# A minibinder against Streptomyces dihydrofolate reductase

The target was dihydrofolate reductase from an unclassified Streptomyces.

Target sequence: MRKLIYGMNLSLDGYIAAPGDNLDWSIPSDELFQFWSDQLQATDLALYGRKLWQTMSSHWPTADQQPGATSADIEYARRWRDMSKVVFSSTIDKVDWNTRLVTSDAVAEITRLKAEDGGPMHIVGATLAGAAMRAGLIDEYMLATAPVLVGGGTPFFTVLDTWVNLNLVETRTFPGGVLLTRYETSR

Starting binder sequence: MEKVMRLVRWVLIQPALGGSRENEDSYDRALDAFGERTGADPEEVEAAKRYVSEVLDRVEEMERRRR

Structure prediction before any mutation:
């Protein structure tokens, strides 16, 4: 069995982007960036939608070669290149950077992947995670909550038919009043 | 240039926005806001915007090659 993890930065009122796709409220500390970098290293398989995979693959594989790249950028770039990935798309035919293309139903494939023996999987992006969440597939949530109310925007959580009980397994603070909470799904 | 990379990585590790030219104004606003909060030189903020535009060019190139 593989655990499926969903984690992102969000506002206290549950949004990953403010109205108008505003992100200026959620500037990460170096410590928080390092935390997400360490999560890449801990991830056995990353699950992407097409648009996010294309964006990441347009920057991270060569980010360590850019003028001004820090040691943190170099480390993140290497970890991203090496990480095993799945991208869900019916509209692309070429993938790179240790990536497998899946053109079939994402929920069905994620269900199949969870049944395999292996390390943890991480869903990246709210749209793909919303589908997994509605299907009851998420085993662990990582919320890096900023001390701000933004009043709307793109939600971290999707609408559910039934409530889901969670167990708190970790808390950690970061500079700027950011609180990391990790929950596992109570099953 | 270290500040440029800090500005760029912030925007590009935010999966809330897809890599689309439609969102370029949102990226530009985020870079302006982040530059103000970190005290970045205006030239560094502009360099970051140019780099993000190059990333978007690469995304558009990938889209043109699909079937």
């Amino acid at each position: 069995m593989r655990k499926l993890i969903y984690g992102m930065n969000l506002s206290l009122d549950g949004y990953i982007a403010a109205p108008g796709d505003n992100l200026d409220w959620s500037i990460p500390s170096d410590e928080l960036f390092q935390f997400w970098s360490d999560q890449l290293q801990a991830t056995d398989l990353a699950l992407y939608g097409r648009k996010l995979w294309q964006t990441m693959s347009s920057h991270w594989p060569t980010a360590d070669q850019q003028p001004g790249a820090t040691s943190a950028d170099i480390e993140y770039a290497r970890r991203w290149r090496d990480m095993s990935k799945v991208v869900f798309s019916s509209t692309i035919d070429k993938v790179d950077w240790n990536t497998r293309l899946v053109t079939s139903d994402a929920v069905a494939e994620i269900t199949r992947l969870k049944a395999e023996d292996g390390g943890p999987m991480h869903i990246v992006g709210a749209t793909l995670a919303g589908a997994a969440m509605r299907a009851g597939l998420i085993d662990e949530y990582m919320l890096a909550t900023a001390p701000v109310l933004v009043g709307g925007g793109t939600p971290f959580f999707t609408v559910l038919d039934t409530w889901v009980n969670l167990n708190l397994v970790e808390t950690r603070t970061f500079p700027g009043g950011v609180l990391l909470t990790r929950y596992e799904t109570s099953r | 240039m270290e500040k440029v990379m800090r500005l760029v990585r912030w925007v590009l590790i935010q999966p809330a926005l897809g890599g689309s030219r439609e969102n370029e104004d949102s990226y530009d606003r985020a870079l302006d806001a982040f530059g103000e909060r970190t005290g970045a030189d205006p030239e560094e903020v502009e360099a970051a915007k140019r780099y993000v535009s190059e990333v978007l060019d690469r995304v558009e190139e990938m889209e043109r090659r699909r079937r």

Every structure and binding effect described here came from a prediction model, not from a laboratory measurement.

## The binder's outer helices and tail

We began with Arg58Tyr and Arg67Leu. In the binder's third helix, Arg58 hydrogen-bonded to the backbone of target Ser58, while Arg67 had no lasting partner. This variant was predicted to be a far weaker binder than the starting design, which remained the parent sequence. The model could no longer place it reliably. Losing the arginine's hydrogen bond may have mattered, but the two substitutions were not separated.

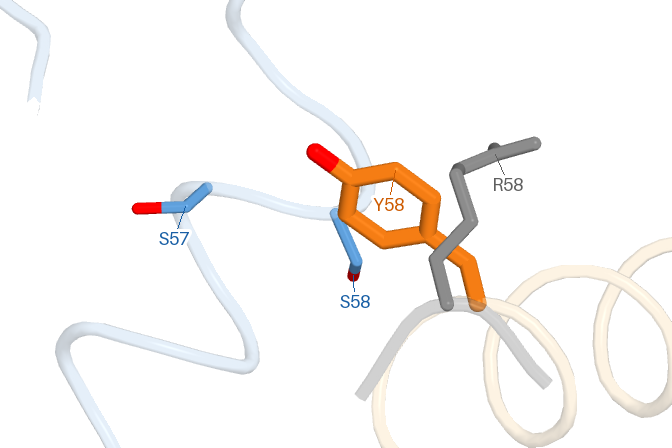
Arg58Tyr beside target Ser57 and Ser58, with the old side chain gray, the new one orange and target residues blue. The close-ups each come from a single predicted structure, whose polar contacts are dashed; some don't hold up in repeat predictions, and the text doesn't count them.

Round two paired Trp10Tyr with Arg66Leu. Trp10 rested against target Ser26 and Pro28, and Arg66 lay on target Thr91 and Ile92, near the like charge of Arg50. The pair appeared to have no effect on predicted binding, and we left it behind. Tyrosine kept only Pro28, while leucine touched all of the arginine's neighbors. A small loss may have offset a small gain.

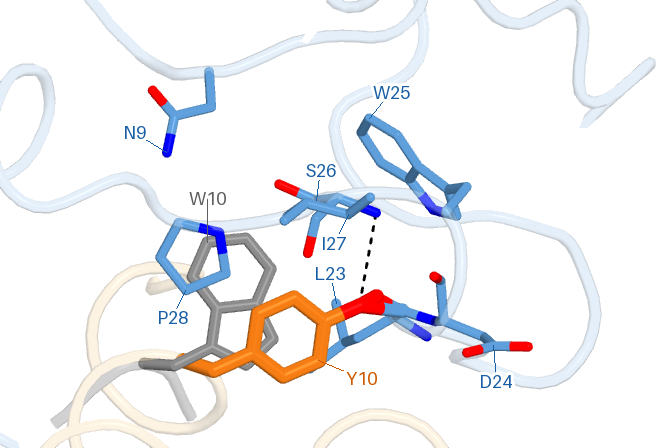
Trp10Tyr with target Leu23, Ser26 and Pro28.

Next came Met62Glu and Arg67Asp. Met62 leaned on target Gln54 and Ser57, and Arg67 was still free. Following these substitutions, the target was expected to be bound about as well as by the parent sequence, which stayed. Glu62 only grazed Gln54 and Asp67 found no partner, suggesting that the methionine contributed little.

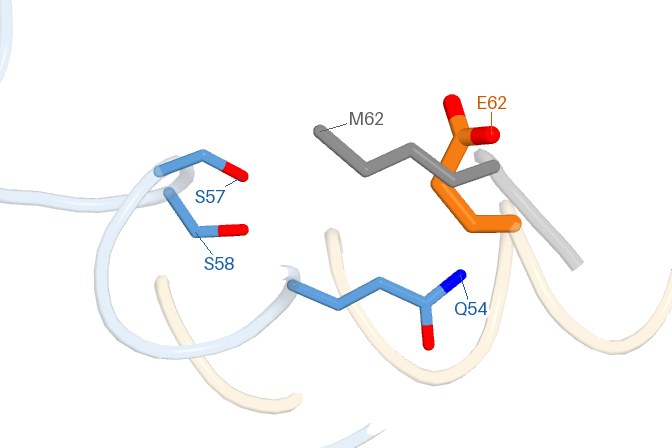
Met62Glu with target Gln54, Ser57 and Ser58.

## The central loop and second helix

Leu17Phe changed a loop residue that touched target Asp21 and Leu23. Modelling placed it level with the parent sequence, and it was not kept. The ring held on to Leu23 and exchanged Asp21 for Ala17, apparently an even trade.

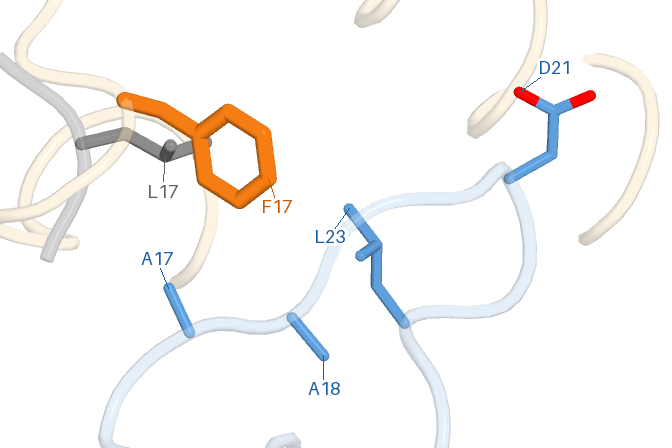
Leu17Phe with target Ala17, Asp21 and Leu23.

Asp28Asn removed a negative charge from a second-helix position with no regular target contact. The variant was predicted to be a far stronger binder and became the parent sequence. Asn28 made no regular contact either, although binder Gln14 and Arg37 gained hydrogen bonds to target Ser26. Less repulsion from the target's acidic loop, which carries Asp21 and Asp24, is conceivable, but the contacts did not explain so large an effect.

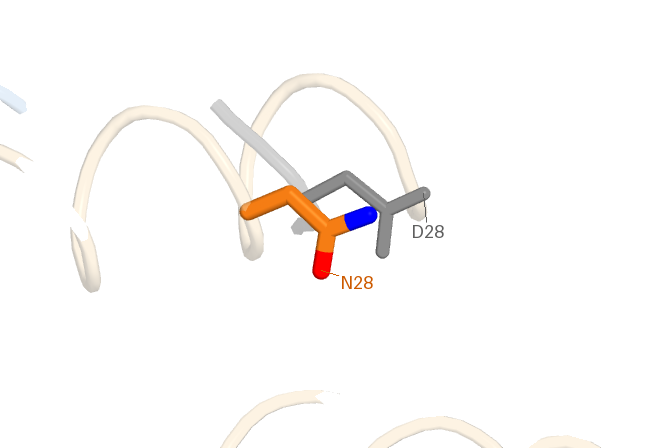
Asp28Asn, with no target residue close enough to draw.

We then tried Phe34Trp with Thr38Leu. Phe34 now sat against target Ser26 and Pro28, while Thr38 stood clear. The pair appeared to improve predicted binding and was carried forward. Trp34 spanned target Leu23 and Pro28, Leu38 remained unengaged, and binder Leu12 gained a backbone hydrogen bond with target Trp60. The larger ring plausibly suited those nonpolar side chains, though neither substitution was tested alone.

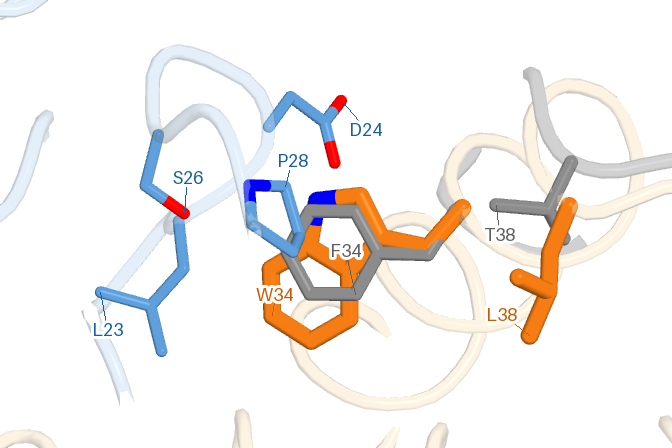
Phe34Trp and Thr38Leu with target Leu23, Ser26 and Pro28.

## The chain ends, loop and flanking helices

Round seven combined Met1Asp and Glu63Asp. Met1 had no persistent contact, and Glu63 formed a salt bridge with target Lys51. Afterwards, the target was expected to be bound worse than by the parent sequence, so both were dropped. Asp1 brushed target Pro67 and Gly68, and the shorter Asp63 paired with target Arg50 instead. With a salt bridge still present, the contacts offered no clear reason.

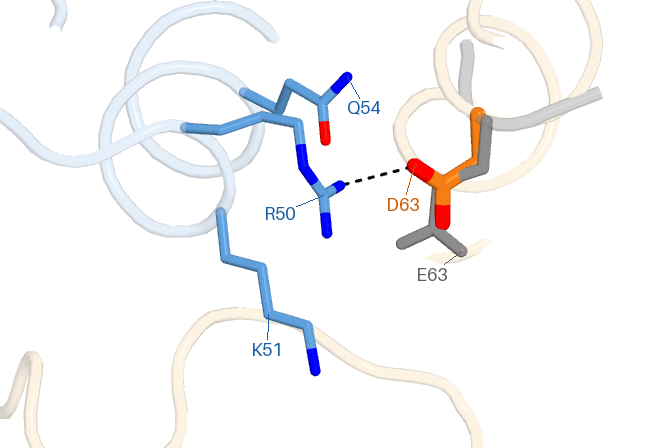
Glu63Asp with target Arg50, Lys51 and Gln54.

Pro15His came with Arg37Ile. Pro15 nestled against target Met8 and Val124, whereas Arg37 skimmed target Ser26, Ile27 and Pro28. The prediction put this variant far below the parent sequence, and it was rejected. His15 lay against target Lys51, making a backbone hydrogen bond, and Ile37 lost touch. Proline restricts the backbone, so it may have been holding the loop in its nonpolar niche.

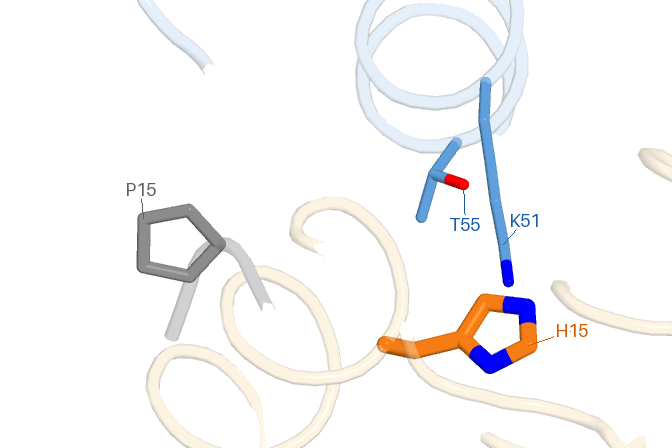
Pro15His with target Lys51 and Thr55, the old binder laid onto the new pose.

Then came Ala30Phe and Val59Gln. Ala30 touched target Leu23 and made a backbone hydrogen bond to target Asp24, and Val59 met target Thr55. This variant was predicted to be a far weaker binder, and we kept the parent sequence. Phe30 contacted target Leu23 and Ile27 without the Asp24 bond, Gln59 made a backbone hydrogen bond to target Ser58, and binder Trp34 lost Leu23. The bulky ring may have crowded that patch, though the glutamine could also have been responsible.

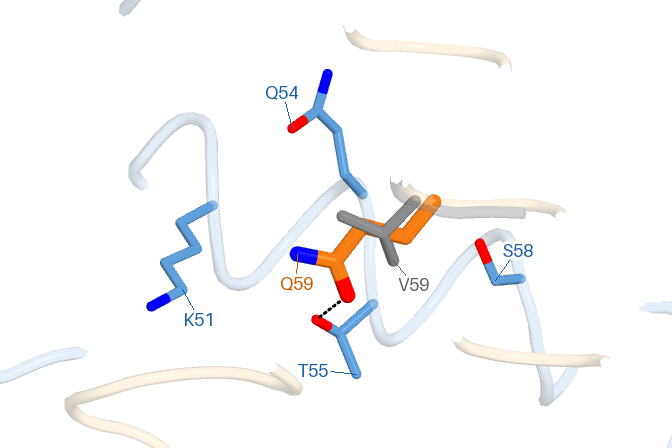
Val59Gln with target Gln54, Thr55 and Ser58.

Round ten introduced Pro15Lys and Ser20Lys. Pro15 had its place by target Met8 and Val124, and Ser20 just reached target Lys51. The pair appeared to impair predicted binding and was discarded. The binder shifted, with Lys15 against target Leu23 and Lys20 hydrogen-bonded to target Thr154, and binder Arg9 lost its salt bridge to target Asp30. Both proline replacements had left the niche, which supported a role for the proline without isolating it.

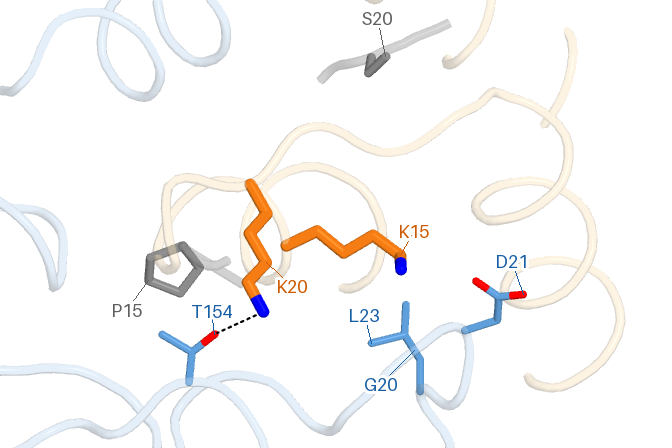
Pro15Lys and Ser20Lys with target Asp21, Leu23 and Thr154, the old binder laid onto the new pose.

Leu17Tyr was paired with Glu63Gln. Leu17 by now only grazed target Leu52, while Glu63 bridged to target Lys51. With these changes, the target was expected to be bound about equally well, and the parent sequence stood. Tyr17 settled on target Thr55, and Gln63 lightly touched target Arg50, Lys51 and Gln54. Either the salt bridge was dispensable or the tyrosine compensated.

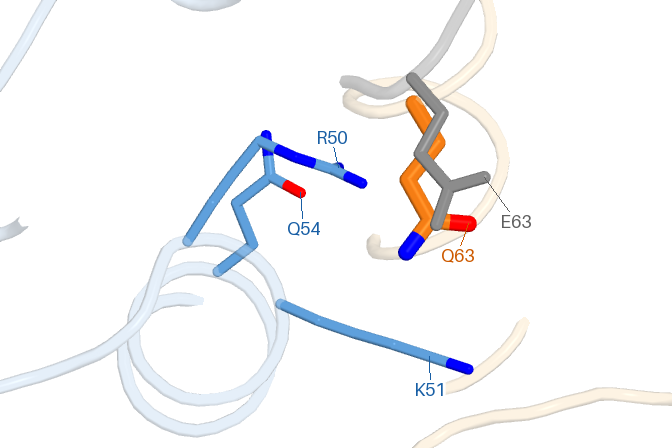
Glu63Gln with target Arg50, Lys51 and Gln54.

We next combined Gly19Ala with Arg66Leu. Gly19 made faint contact with target Lys51 and Thr55, and Arg66 rested on target Thr91. Modelling placed the pair above the parent sequence, and both were adopted. Ala19 lay against Thr55 and made a backbone hydrogen bond to it. Leu66 covered target Arg50, Thr91 and Ile92, and binder Arg67 gained a backbone bond with Thr91. Alanine may have steadied the loop while leucine suited a partly nonpolar patch beside a positive charge. Since Arg66Leu had brought no net gain alongside Trp10Tyr, its share was uncertain.

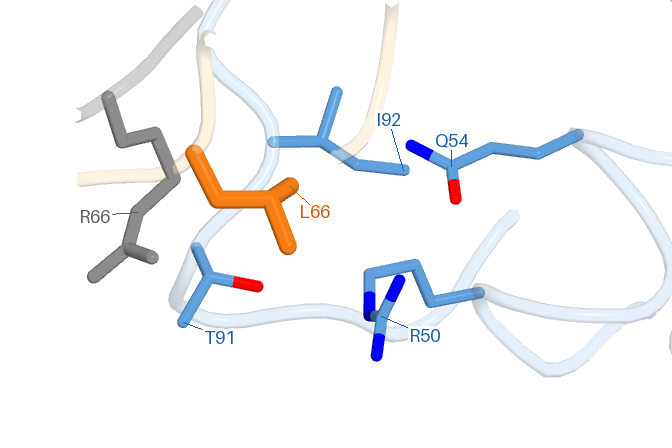
Arg66Leu with target Arg50, Thr91 and Ile92.

Leu17Ile altered a side chain that now touched target Ile16. The variant was predicted to be no different in binding and was not retained. Isoleucine kept Ile16 and added target Ala17. Position 17 seemed tolerant of various large, mostly nonpolar residues.

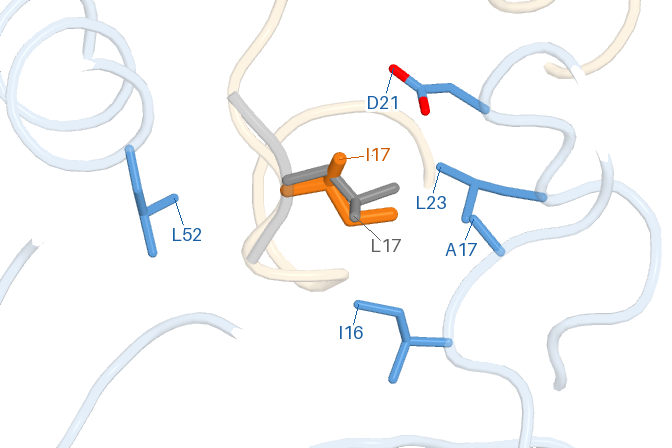
Leu17Ile with target Ile16, Ala17 and Leu23.

## The first helix and tail

Round fourteen brought Arg9Glu and Leu66Arg. Arg9 lay against target Phe33, hydrogen-bonded to target Thr70 and formed a salt bridge with target Asp73. Leu66 covered target Arg50, Thr91 and Ile92. The pair appeared to impair predicted binding, and we dropped it. Glu9 touched target Phe33 and Trp60 but lost the polar bonds and faced Asp73, while Arg66 faced Arg50. Either pairing of like charges could have been costly.

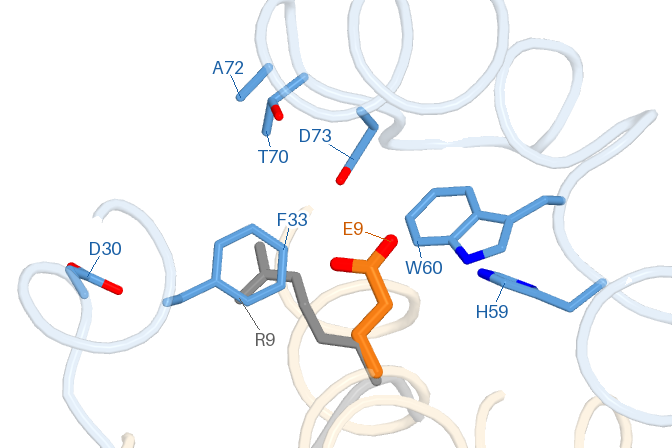
Arg9Glu with target Phe33, Trp60, Thr70 and Asp73.

Arg9Val and Leu66Gln replaced the same two residues, with the same starting contacts. Following these substitutions, the target was expected to be bound far worse, so the parent sequence stayed. Val9 touched target Phe33, His59 and Trp60, but its side chain could form no polar bonds. Gln66 kept target Ile92 and bonded to the backbone of target Asp93 and Lys94, while binder Arg67 lost its bond with target Thr91. Neither new residue was charged, so repulsion could not explain both rounds. Losing the arginine's polar bonds was a plausible common cause.

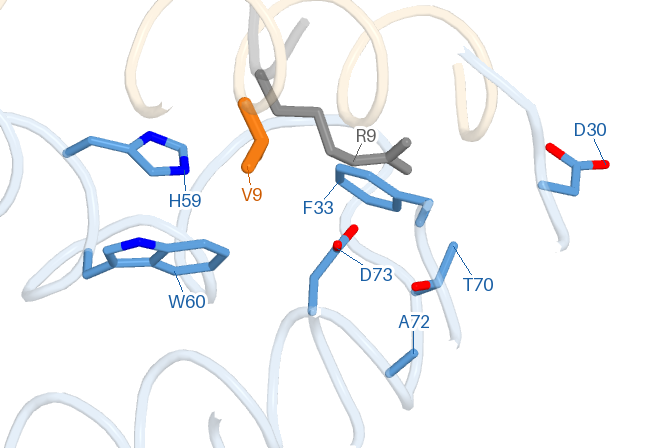
Arg9Val with target Phe33, His59, Trp60 and Asp73.

Val11Leu accompanied Leu66Tyr. Val11 grazed target Leu23, and Leu66 still sat on target Arg50, Thr91 and Ile92. The prediction put this variant level with the parent sequence, and it was set aside. Leu11 made an equally light contact, and Tyr66 lay against target Ile92 and Lys94. Leucine thus seemed replaceable, which pointed tentatively to Arg9 in the preceding losses.

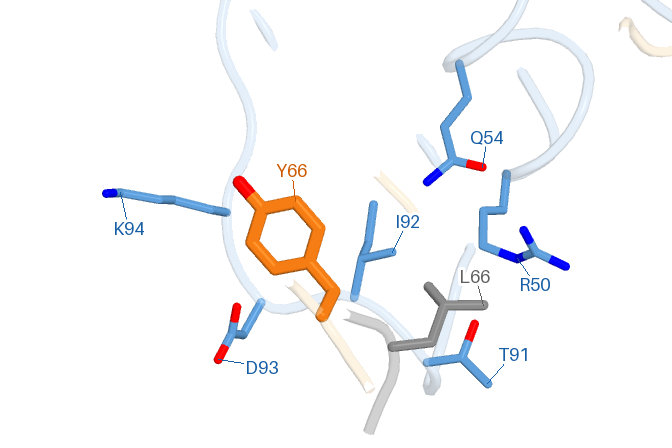
Leu66Tyr with target Arg50, Ile92 and Lys94.

Then we tried Trp10Lys with Ile13Ala. Trp10 covered target Leu23, Ser26 and Pro28, and Ile13 touched target Met56, His59 and Trp60. This variant was predicted to be a stronger binder and became the parent sequence. Lys10 still lay along Leu23 and Pro28, but added hydrogen bonds to Ser26 and to the backbone of Leu23 and Ser26. Ala13 sat against target Phe33. Lysine's greasy stem and polar tip plausibly suited this loop, and alanine may have eased crowding, but their effects were not separated.

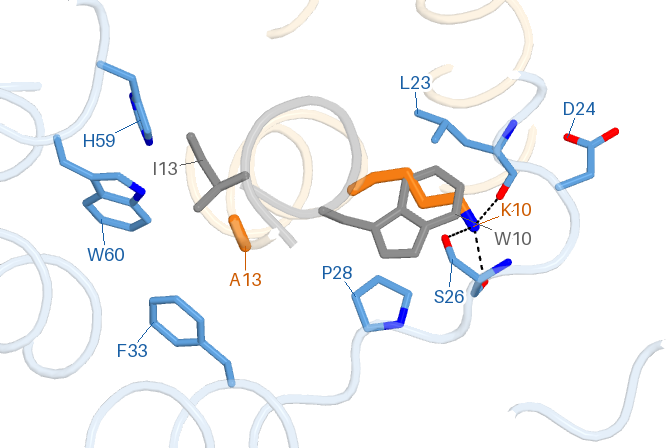
Trp10Lys and Ile13Ala with target Leu23, Ser26, Pro28 and Phe33.

## What this target wants

That design was the best overall, with a confidently modelled interface and far better predicted binding than the start. It carried Trp10Lys, Ile13Ala, Gly19Ala, Asp28Asn, Phe34Trp, Thr38Leu and Arg66Leu.

Final binder sequence: MEKVMRLVRKVLAQPALGASRENEDSYNRALDAWGERLGADPEEVEAAKRYVSEVLDRVEEMERRLR

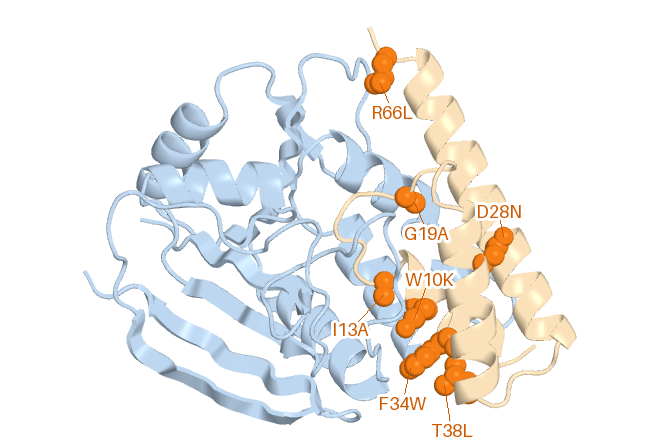
The whole final complex, target pale blue and binder pale orange, with side chains that differ from the start as orange spheres.

In the binder's first helix, the predictions favored arginine at position 9, which paired with target Asp30 and Asp73. Arg6, never varied, also reached target Asp30. They favored lysine at 10, bonding to the target's loop around Ser26, together with a small alanine at 13. In the central loop they favored proline at 15, finally against target Leu52, Thr55 and Met56, and alanine at 19 beside target Thr55.

In the second helix, the clearest preference was for neutral asparagine over aspartate at 28, despite its lack of direct contact. Tryptophan at 34, against target Pro28, was favored together with leucine at 38. Farther along, the predictions supported keeping Arg58 by the backbone of target Ser58, and leucine or tyrosine at 66 by target Ile92. Binder positions 11, 17 and 62 looked forgiving.

They argued against replacing binder Arg9, Pro15 or Arg58, against combining a bulky residue at 30 with glutamine at 59, and against aspartates at 1 and 63 together. Each of these warnings came from paired substitutions, so the blame on any single position remained an inference.